The target is the alkaline shock family protein YloU from Pseudonocardia.

Target sequence: MPDVPDRAADVAAAVLAHPDIARLDGGPFGTVASYRPGRRRLLGVRIGAGDEPVELAVVVRLGTPLPQLAEELGAVVRGVLGPVPVEVTFSDVVSAPGPAAARPGGDRPDP

Starting nanobody, numbered sequentially along the chain: QVQLQESGGGLVQAGGSLRLSCAAAGRTDGIIVMGWFRQAPGKEREFVGTMRWSNGNTYYADSVKGRFIISRDNAKNTVYLQMNSLKPEDTAVYYCAAVDINDEDFGRFNYWGQGTQVTVSS

Computed backbone of the complex, before any changes:
């Protein structure tokens, strides 16, 4: 595969691989995002300038207590980016990965 | 577009093993995570395990840890699920899924295979 010089994509991959993460999300104001070449927007990860915290916004599956999950996700991000502060927003909690078209009115897509 | 094809399902006795394969085809350069999910009859689809594509790191549901192993073929966009010490409760349709960072619906598993049946008899 071609090398993708995109630290935000690396963070997104690490976070999405975590069992308790259903999806990334833009946060309550839609502001947790990164921009990739070609106008593609990556929601859920924002790597700020300088010493600003890295921001995550995620939708999670019901399971791990949220304070523990926040610590785990912080460690995940620091495994990718090195020692940085991390702020995690939990936008929603869902029960399971979403069935494709089996859920009429799917106002909250799953996984 | 990514196309996923599972194979390797079948009938196996409890305590046995099975190896599932999932081949990714099409435009695969944006795949960042591949994973396995399963759905038993009358139940919701559940997480089984994932692999972060850049470094091969894996994550598993507690119900399968120590018994299931995800691996990949270094030369191919193929992920495997080695299922050992199978139990009747592992009976399900197993789905391969992928996250493609280049899709507008990124941020979740946006590509899914058609599924392969695994039946574990007691």
């Amino acid at each position: 595969m071609p090398d993708v010089p995109d630290r935000a994509a690396d963070v997104a991959a690490a976070v999405l691989a975590h069992p308790d993460i259903a999806r990334l999300d833009g946060g309550p104001f839609g502001t947790v995002a990164s921009y990739r070449p070609g106008r593609r927007r990556l929601l859920g990860v924002r790597i700020g300038a300088g010493d600003e915290p890295v921001e995550l916004a995620v939708v999670v599956r019901l399971g791990t207590p949220l304070p523990q999950l926040a610590e785990e996700l912080g460690a995940v991000v620091r495994g990718v980016l090195g020692p940085v502060p991390v702020e995690v927003t939990f936008s929603d909690v869902v029960s399971a990965p979403g069935p494709a078209a089996a859920r009429p009115g799917g106002d909250r897509p799953d996984p | 577009q990514v196309q996923l094809q599972e194979s390797g399902g079948g009938l196996v006795q409890a305590g046995g093993s099975l190896r599932l394969s999932c081949a990714a085809a099409g435009r695969t350069d944006g795949i960042i995570v591949m994973g396995w999910f399963r759905q038993a009859p009358g139940k919701e689809r559940e997480f089984v395990g994932t692999m972060r594509w850049s470094n091969g790191n894996t994550y598993y549901a507690d119900s399968v840890k120590g018994r299931f192993i995800i691996s990949r073929d270094n030369a191919k966009n193929t992920v495997y699920l080695q299922m050992n010490s199978l139990k009747p409760e592992d009976t399900a349709v197993y789905y391969c899924a992928a996250v493609d960072i280049n899709d507008e619906d990124f941020g979740r598993f946006n590509y899914w295979g058609q599924g392969t049946q695994v039946t574990v008899s007691s």

Every rise, fall or lack of change reported here is a computational estimate, and the structures too are modelled rather than measured.

## Round 1: Tyr59

With asparagine in place of Tyr59 in the binder's CDR2, predicted affinity is about the same. Tyrosine lies against target Ala17, His18 and Pro19, while asparagine keeps only Ala17 and adds a hydrogen bond to its backbone. The binder shifts, and its Asn102 loses a backbone hydrogen bond to target Arg40. The gain may offset the losses. The starting design remains the baseline.

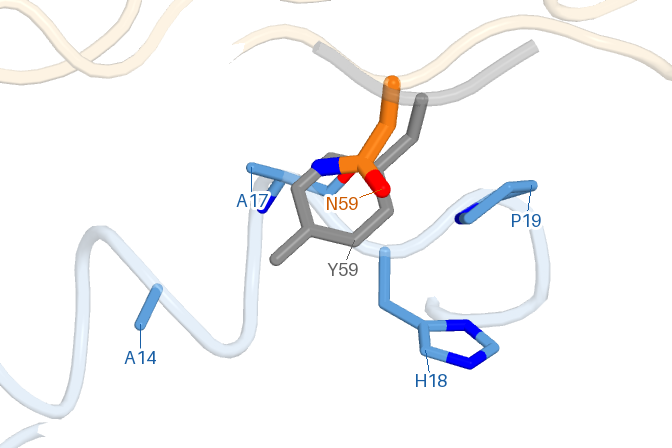
Asparagine (orange) in place of binder Tyr59 (gray), with target Ala14, Ala17, His18 and Pro19 in blue. The close-ups each come from a single predicted structure, whose polar contacts are dashed; only those that persist from model to model count as bonds in the text.

## Round 2: Asp105

Leucine in place of Asp105 in CDR3 gives higher predicted affinity. Aspartate has no lasting target contact, and leucine only grazes target Arg103. Next door, however, binder Phe106 gains contacts with target Ala12 and Leu24, so the benefit may come indirectly from a better seated aromatic ring. Leu105 joins the baseline.

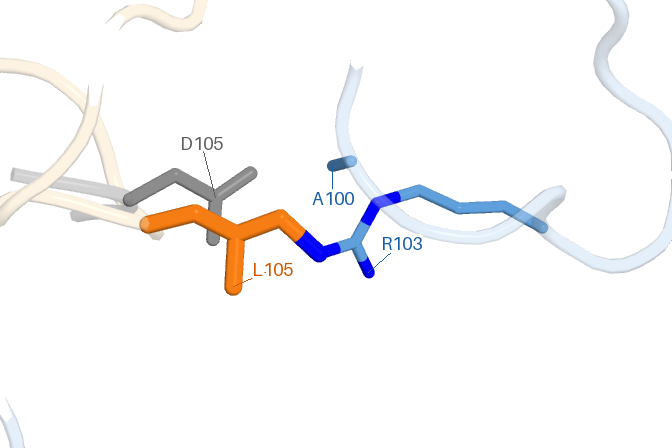
Leucine in place of binder Asp105, with target Ala100 and Arg103.

## Round 3: Arg52

Predicted affinity is higher with isoleucine in place of Arg52 in CDR2. Arginine rests on Ala13 and Ala14 of a target helix; isoleucine keeps both and also reaches Ala17. A compact, branched hydrocarbon plausibly suits this patch of methyl groups better than a long, charged side chain. Ile52 is carried forward alongside Leu105.

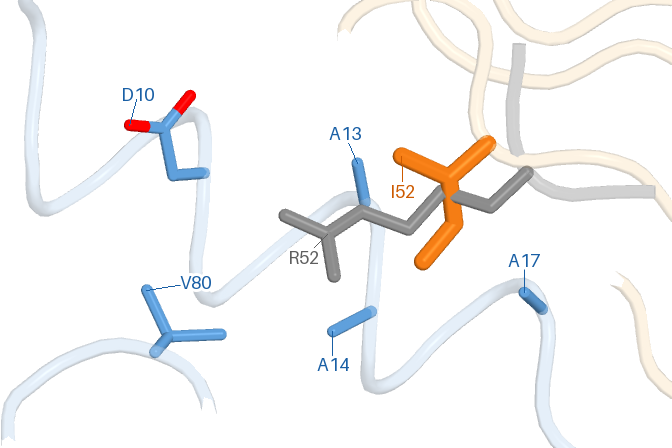
Isoleucine in place of binder Arg52, with target Asp10, Ala13, Ala14, Ala17 and Val80.

## Round 4: Phe106

Tyrosine in place of Phe106 in CDR3 leaves predicted affinity essentially unchanged. Phenylalanine sits among target Ala12, Leu24 and Leu42, whereas tyrosine, with its added hydroxyl, meets Leu43 in an altered pose. One hydrophobic contact surface appears to substitute for another. The baseline keeps phenylalanine.

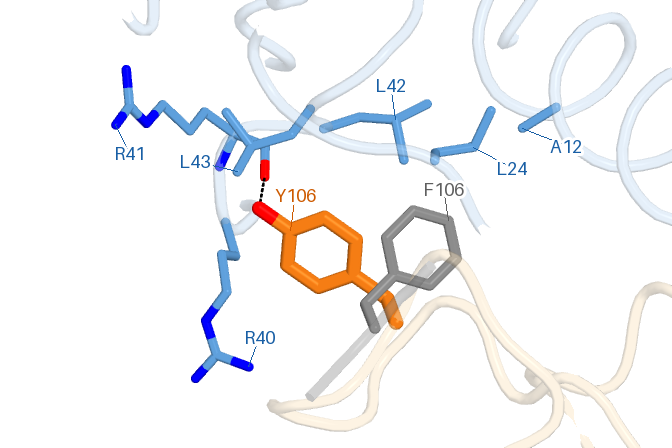
Tyrosine in place of binder Phe106, with target Ala12, Leu24, Leu42 and Leu43.

## Round 5: Phe109

With leucine in place of Phe109 in CDR3, predicted affinity is much lower. Phenylalanine only brushes target Leu16 and Pro111; leucine makes no consistent contact, and the binder moves. Such faint contacts hardly explain so large a drop, though the ring may help hold CDR3 in shape. The mutation is discarded.

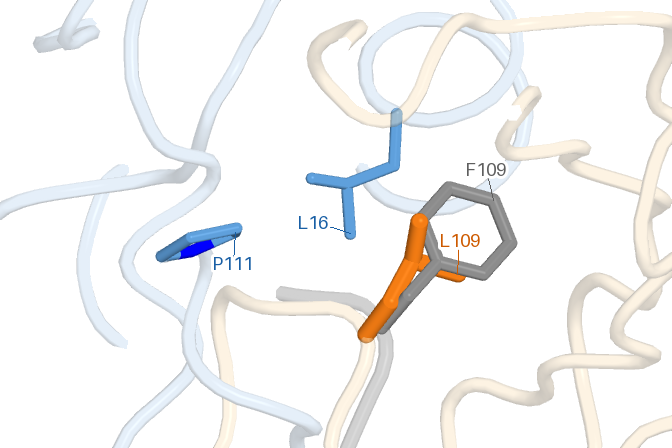
Leucine in place of binder Phe109, with target Leu16 and Pro111.

## Round 6: Val33

Phenylalanine in place of Val33 in CDR1 makes predicted affinity far lower. Valine fits against target Ala13 and Ala17. The mutant cannot be placed reliably on the target, so its contacts are unknown, but a bulky ring probably lacks room this close to the helix. Valine stays.

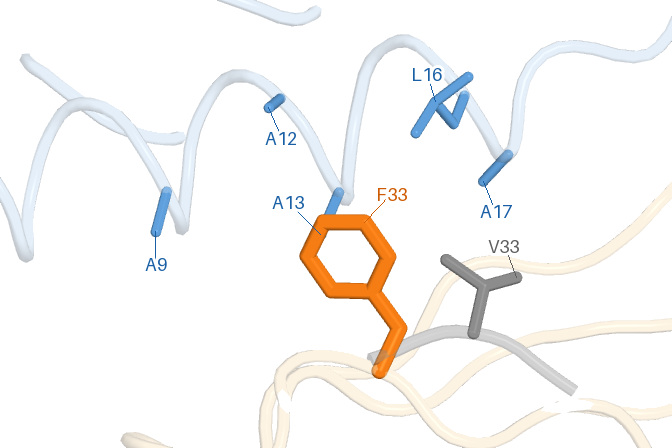
Phenylalanine in place of binder Val33, with target Ala9, Ala12, Ala13, Leu16 and Ala17.

## Round 7: Tyr111

Predicted affinity holds about level with glutamine in place of Tyr111 in CDR3. Tyrosine's glancing contact with target Arg108 disappears and the pose changes, with glutamine finding no regular partner. The ring seems to add little to the interface, and the baseline is unchanged.

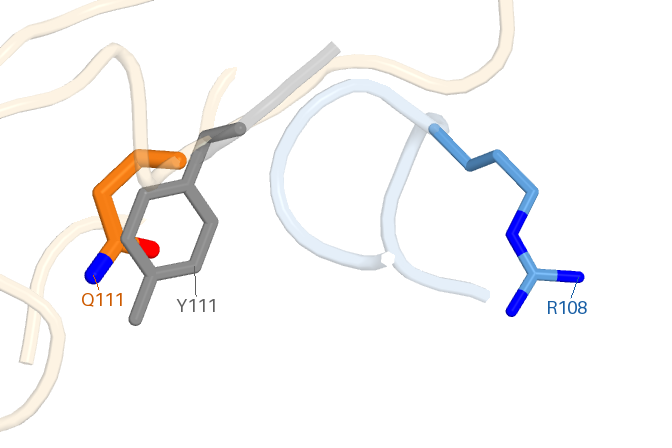
Glutamine in place of binder Tyr111, with target Arg108.

## Round 8: Ile52

Leucine in place of Ile52 in CDR2 yields lower predicted affinity. The binder shifts, and leucine retains target Ala13 and Ala14 but loses Ala17, which arginine also missed. Since leucine and isoleucine are equally large and similarly hydrophobic, shape is the likely difference: branching next to the backbone may let isoleucine cover all three alanines. Ile52 is retained.

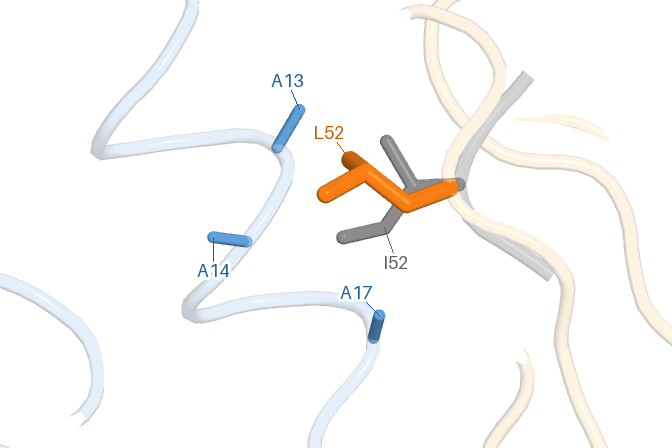
Leucine in place of binder Ile52, with target Ala13, Ala14 and Ala17.

## Round 9: Phe109

For tyrosine in place of Phe109 in CDR3, predicted affinity is lower. Light contacts with target Leu16 and Pro111 give way to a hydrogen bond with the Leu16 backbone, which may not repay the cost of taking a hydroxyl out of water. The drop is smaller than with leucine, consistent with a position that prefers a ring, ideally a nonpolar one. Phenylalanine remains.

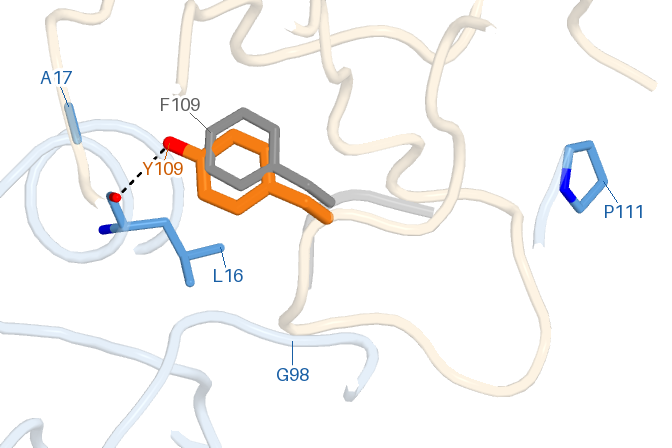
Tyrosine in place of binder Phe109, with target Leu16, Ala17, Gly98 and Pro111.

## Round 10: Asn110

Methionine in place of Asn110 in CDR3 makes little difference to predicted affinity. Although the pose moves, neither side chain engages the target consistently, so the extra hydrophobic surface apparently has nothing to cover. The mutation is not adopted.

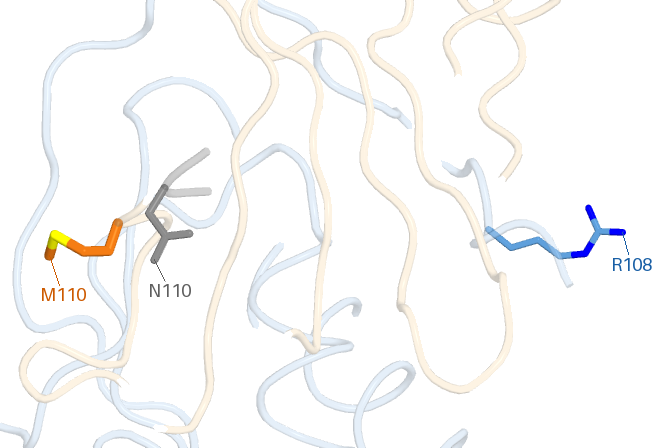
Methionine in place of binder Asn110, with target Arg108.

## Round 11: Arg108

Predicted affinity is lower with valine in place of Arg108 in the binder's CDR3. The arginine lies against target Arg23, bringing two positive charges close together. Valine keeps the contact without the charge, and in the shifted pose binder Ile101 gains a backbone hydrogen bond to target Arg36. These seemingly helpful changes do not explain the loss. The baseline keeps arginine.

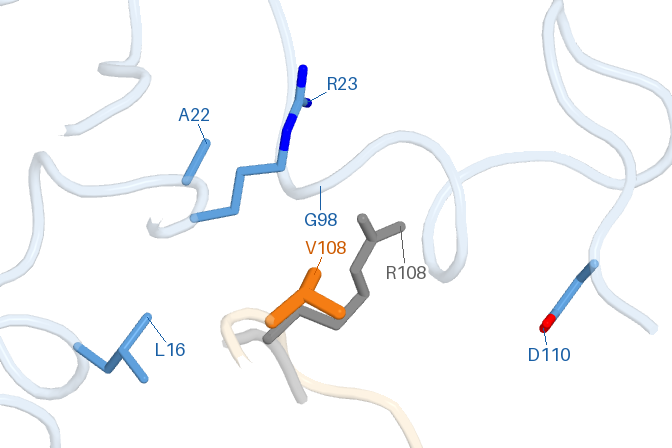
Valine in place of binder Arg108, with target Leu16, Ala22, Arg23, Gly98 and Asp110.

## Round 12: Trp53

With leucine in place of Trp53 in CDR2, predicted affinity is similar. Tryptophan touches target Met1 in the starting design but has no stable partner in the current baseline, and leucine finds none either. Elsewhere, binder Glu104 gains a contact with target Arg40, without evident benefit. Tryptophan stays.

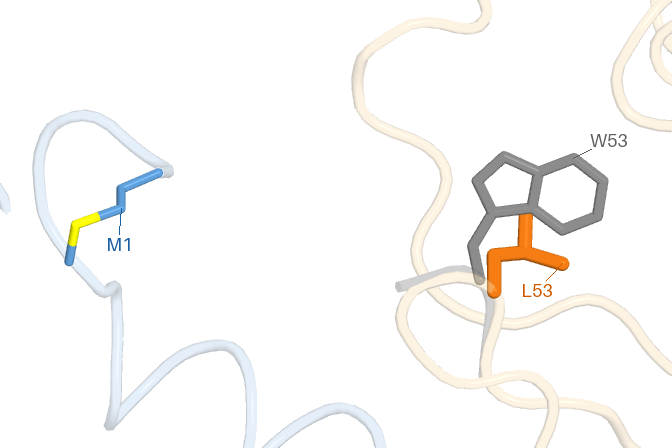
Leucine in place of binder Trp53, with target Met1.

## Round 13: Ile32

Arginine in place of Ile32 in CDR1 results in lower predicted affinity. Isoleucine sits against target Ala13, while arginine only skims Ala9 and Ala13. Binder Ile52 also loses Ala13, although binder Glu104 picks up target Arg40. A flexible, charged side chain seems a poor match for this nonpolar helix face, and the mutation is dropped.

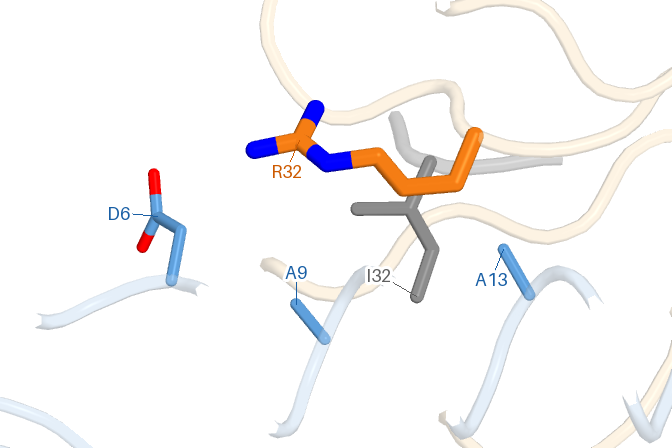
Arginine in place of binder Ile32, with target Asp6, Ala9 and Ala13.

## Round 14: Leu105

Predicted affinity is about the same with isoleucine in place of Leu105 in CDR3. Leucine has no persistent target contact in this baseline, and isoleucine just reaches target Arg108. Branching appears to matter less here than at position 52, which fits an indirect benefit from replacing the original aspartate. Leucine is kept.

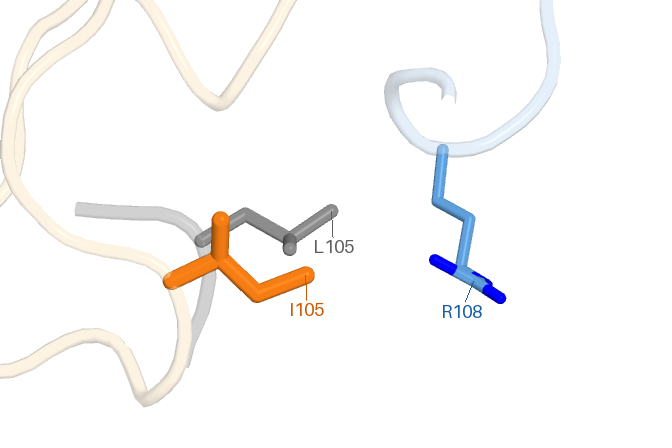
Isoleucine in place of binder Leu105, with target Arg108.

## Round 15: Asn102

Aspartate in place of Asn102 in CDR3 brings no clear change in predicted affinity. It preserves the backbone hydrogen bond to target Arg40 and adds a salt bridge with target Arg39, while binder Phe106 gains target Leu16. The cost of stripping water from the paired charges may cancel their attraction. Asparagine remains in the baseline.

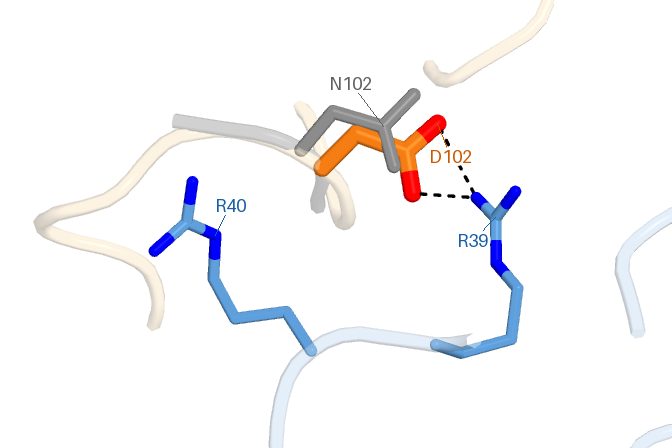
Aspartate in place of binder Asn102, with target Arg39 and Arg40.

## Round 16: Asp103

With proline in place of Asp103 in CDR3, predicted affinity is much lower. Aspartate forms a salt bridge with target Arg108, whereas proline only grazes target Arg40. The binder repositions, and its Val99 loses target Leu16. Both the lost charge and proline's constraint on the loop backbone could contribute, and this mutation cannot separate them. Aspartate is retained.

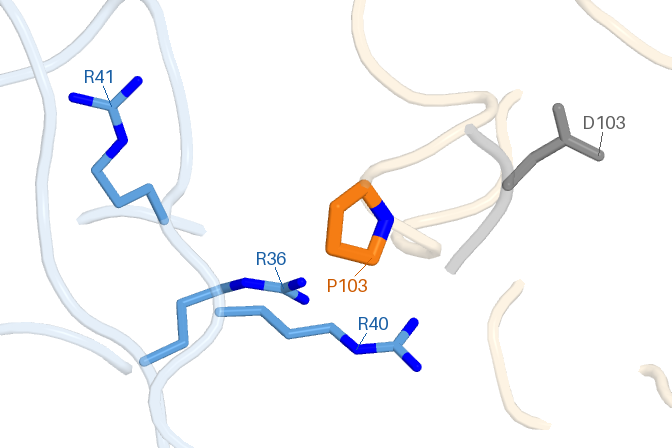
Proline in place of binder Asp103, with the old binder overlaid on the new pose and target Arg36, Arg40 and Arg41 shown.

## Final design

The best design carries leucine in place of Asp105 and isoleucine in place of Arg52. Its predicted affinity is much higher than that of the starting nanobody, and its interface is modelled with moderate confidence.

Final sequence: QVQLQESGGGLVQAGGSLRLSCAAAGRTDGIIVMGWFRQAPGKEREFVGTMIWSNGNTYYADSVKGRFIISRDNAKNTVYLQMNSLKPEDTAVYYCAAVDINDELFGRFNYWGQGTQVTVSS

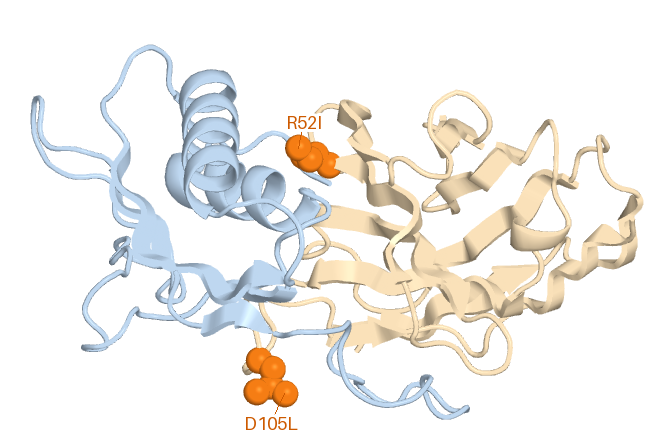
The whole final complex, with the target pale blue, the binder pale orange and binder Ile52 and Leu105 as orange spheres.

## What the target wants

The predictions favor compact, branched hydrophobic side chains against the target helix bearing Ala13, Ala14 and Ala17. Binder Ile32, Val33 and Ile52 supply them, and binder Thr50 adds a hydrogen bond to the Ala17 backbone.

In CDR3, they favor phenylalanine at 109, leucine or isoleucine over aspartate at 105, arginine over valine at 108, and aspartate at 103 to pair with target Arg108. Position 106 accepts phenylalanine or tyrosine against target leucines. The modelled interface also includes binder Val99 on target Leu16, binder Ile101 on target Ala9 and Leu42, backbone hydrogen bonds from binder Asn102 and Gly107, and framework contacts with target Pro19, Ala96 and Pro109. Of these, only Asn102 is varied here.

The predictions argue against arginine at binder position 32, a bulky ring at 33, leucine at 52, proline at 103, and leucine or tyrosine at 109. They also caution against judging a mutation by one contact: an added hydrogen bond, a new salt bridge or relief of a like-charge pair need not make predicted affinity higher.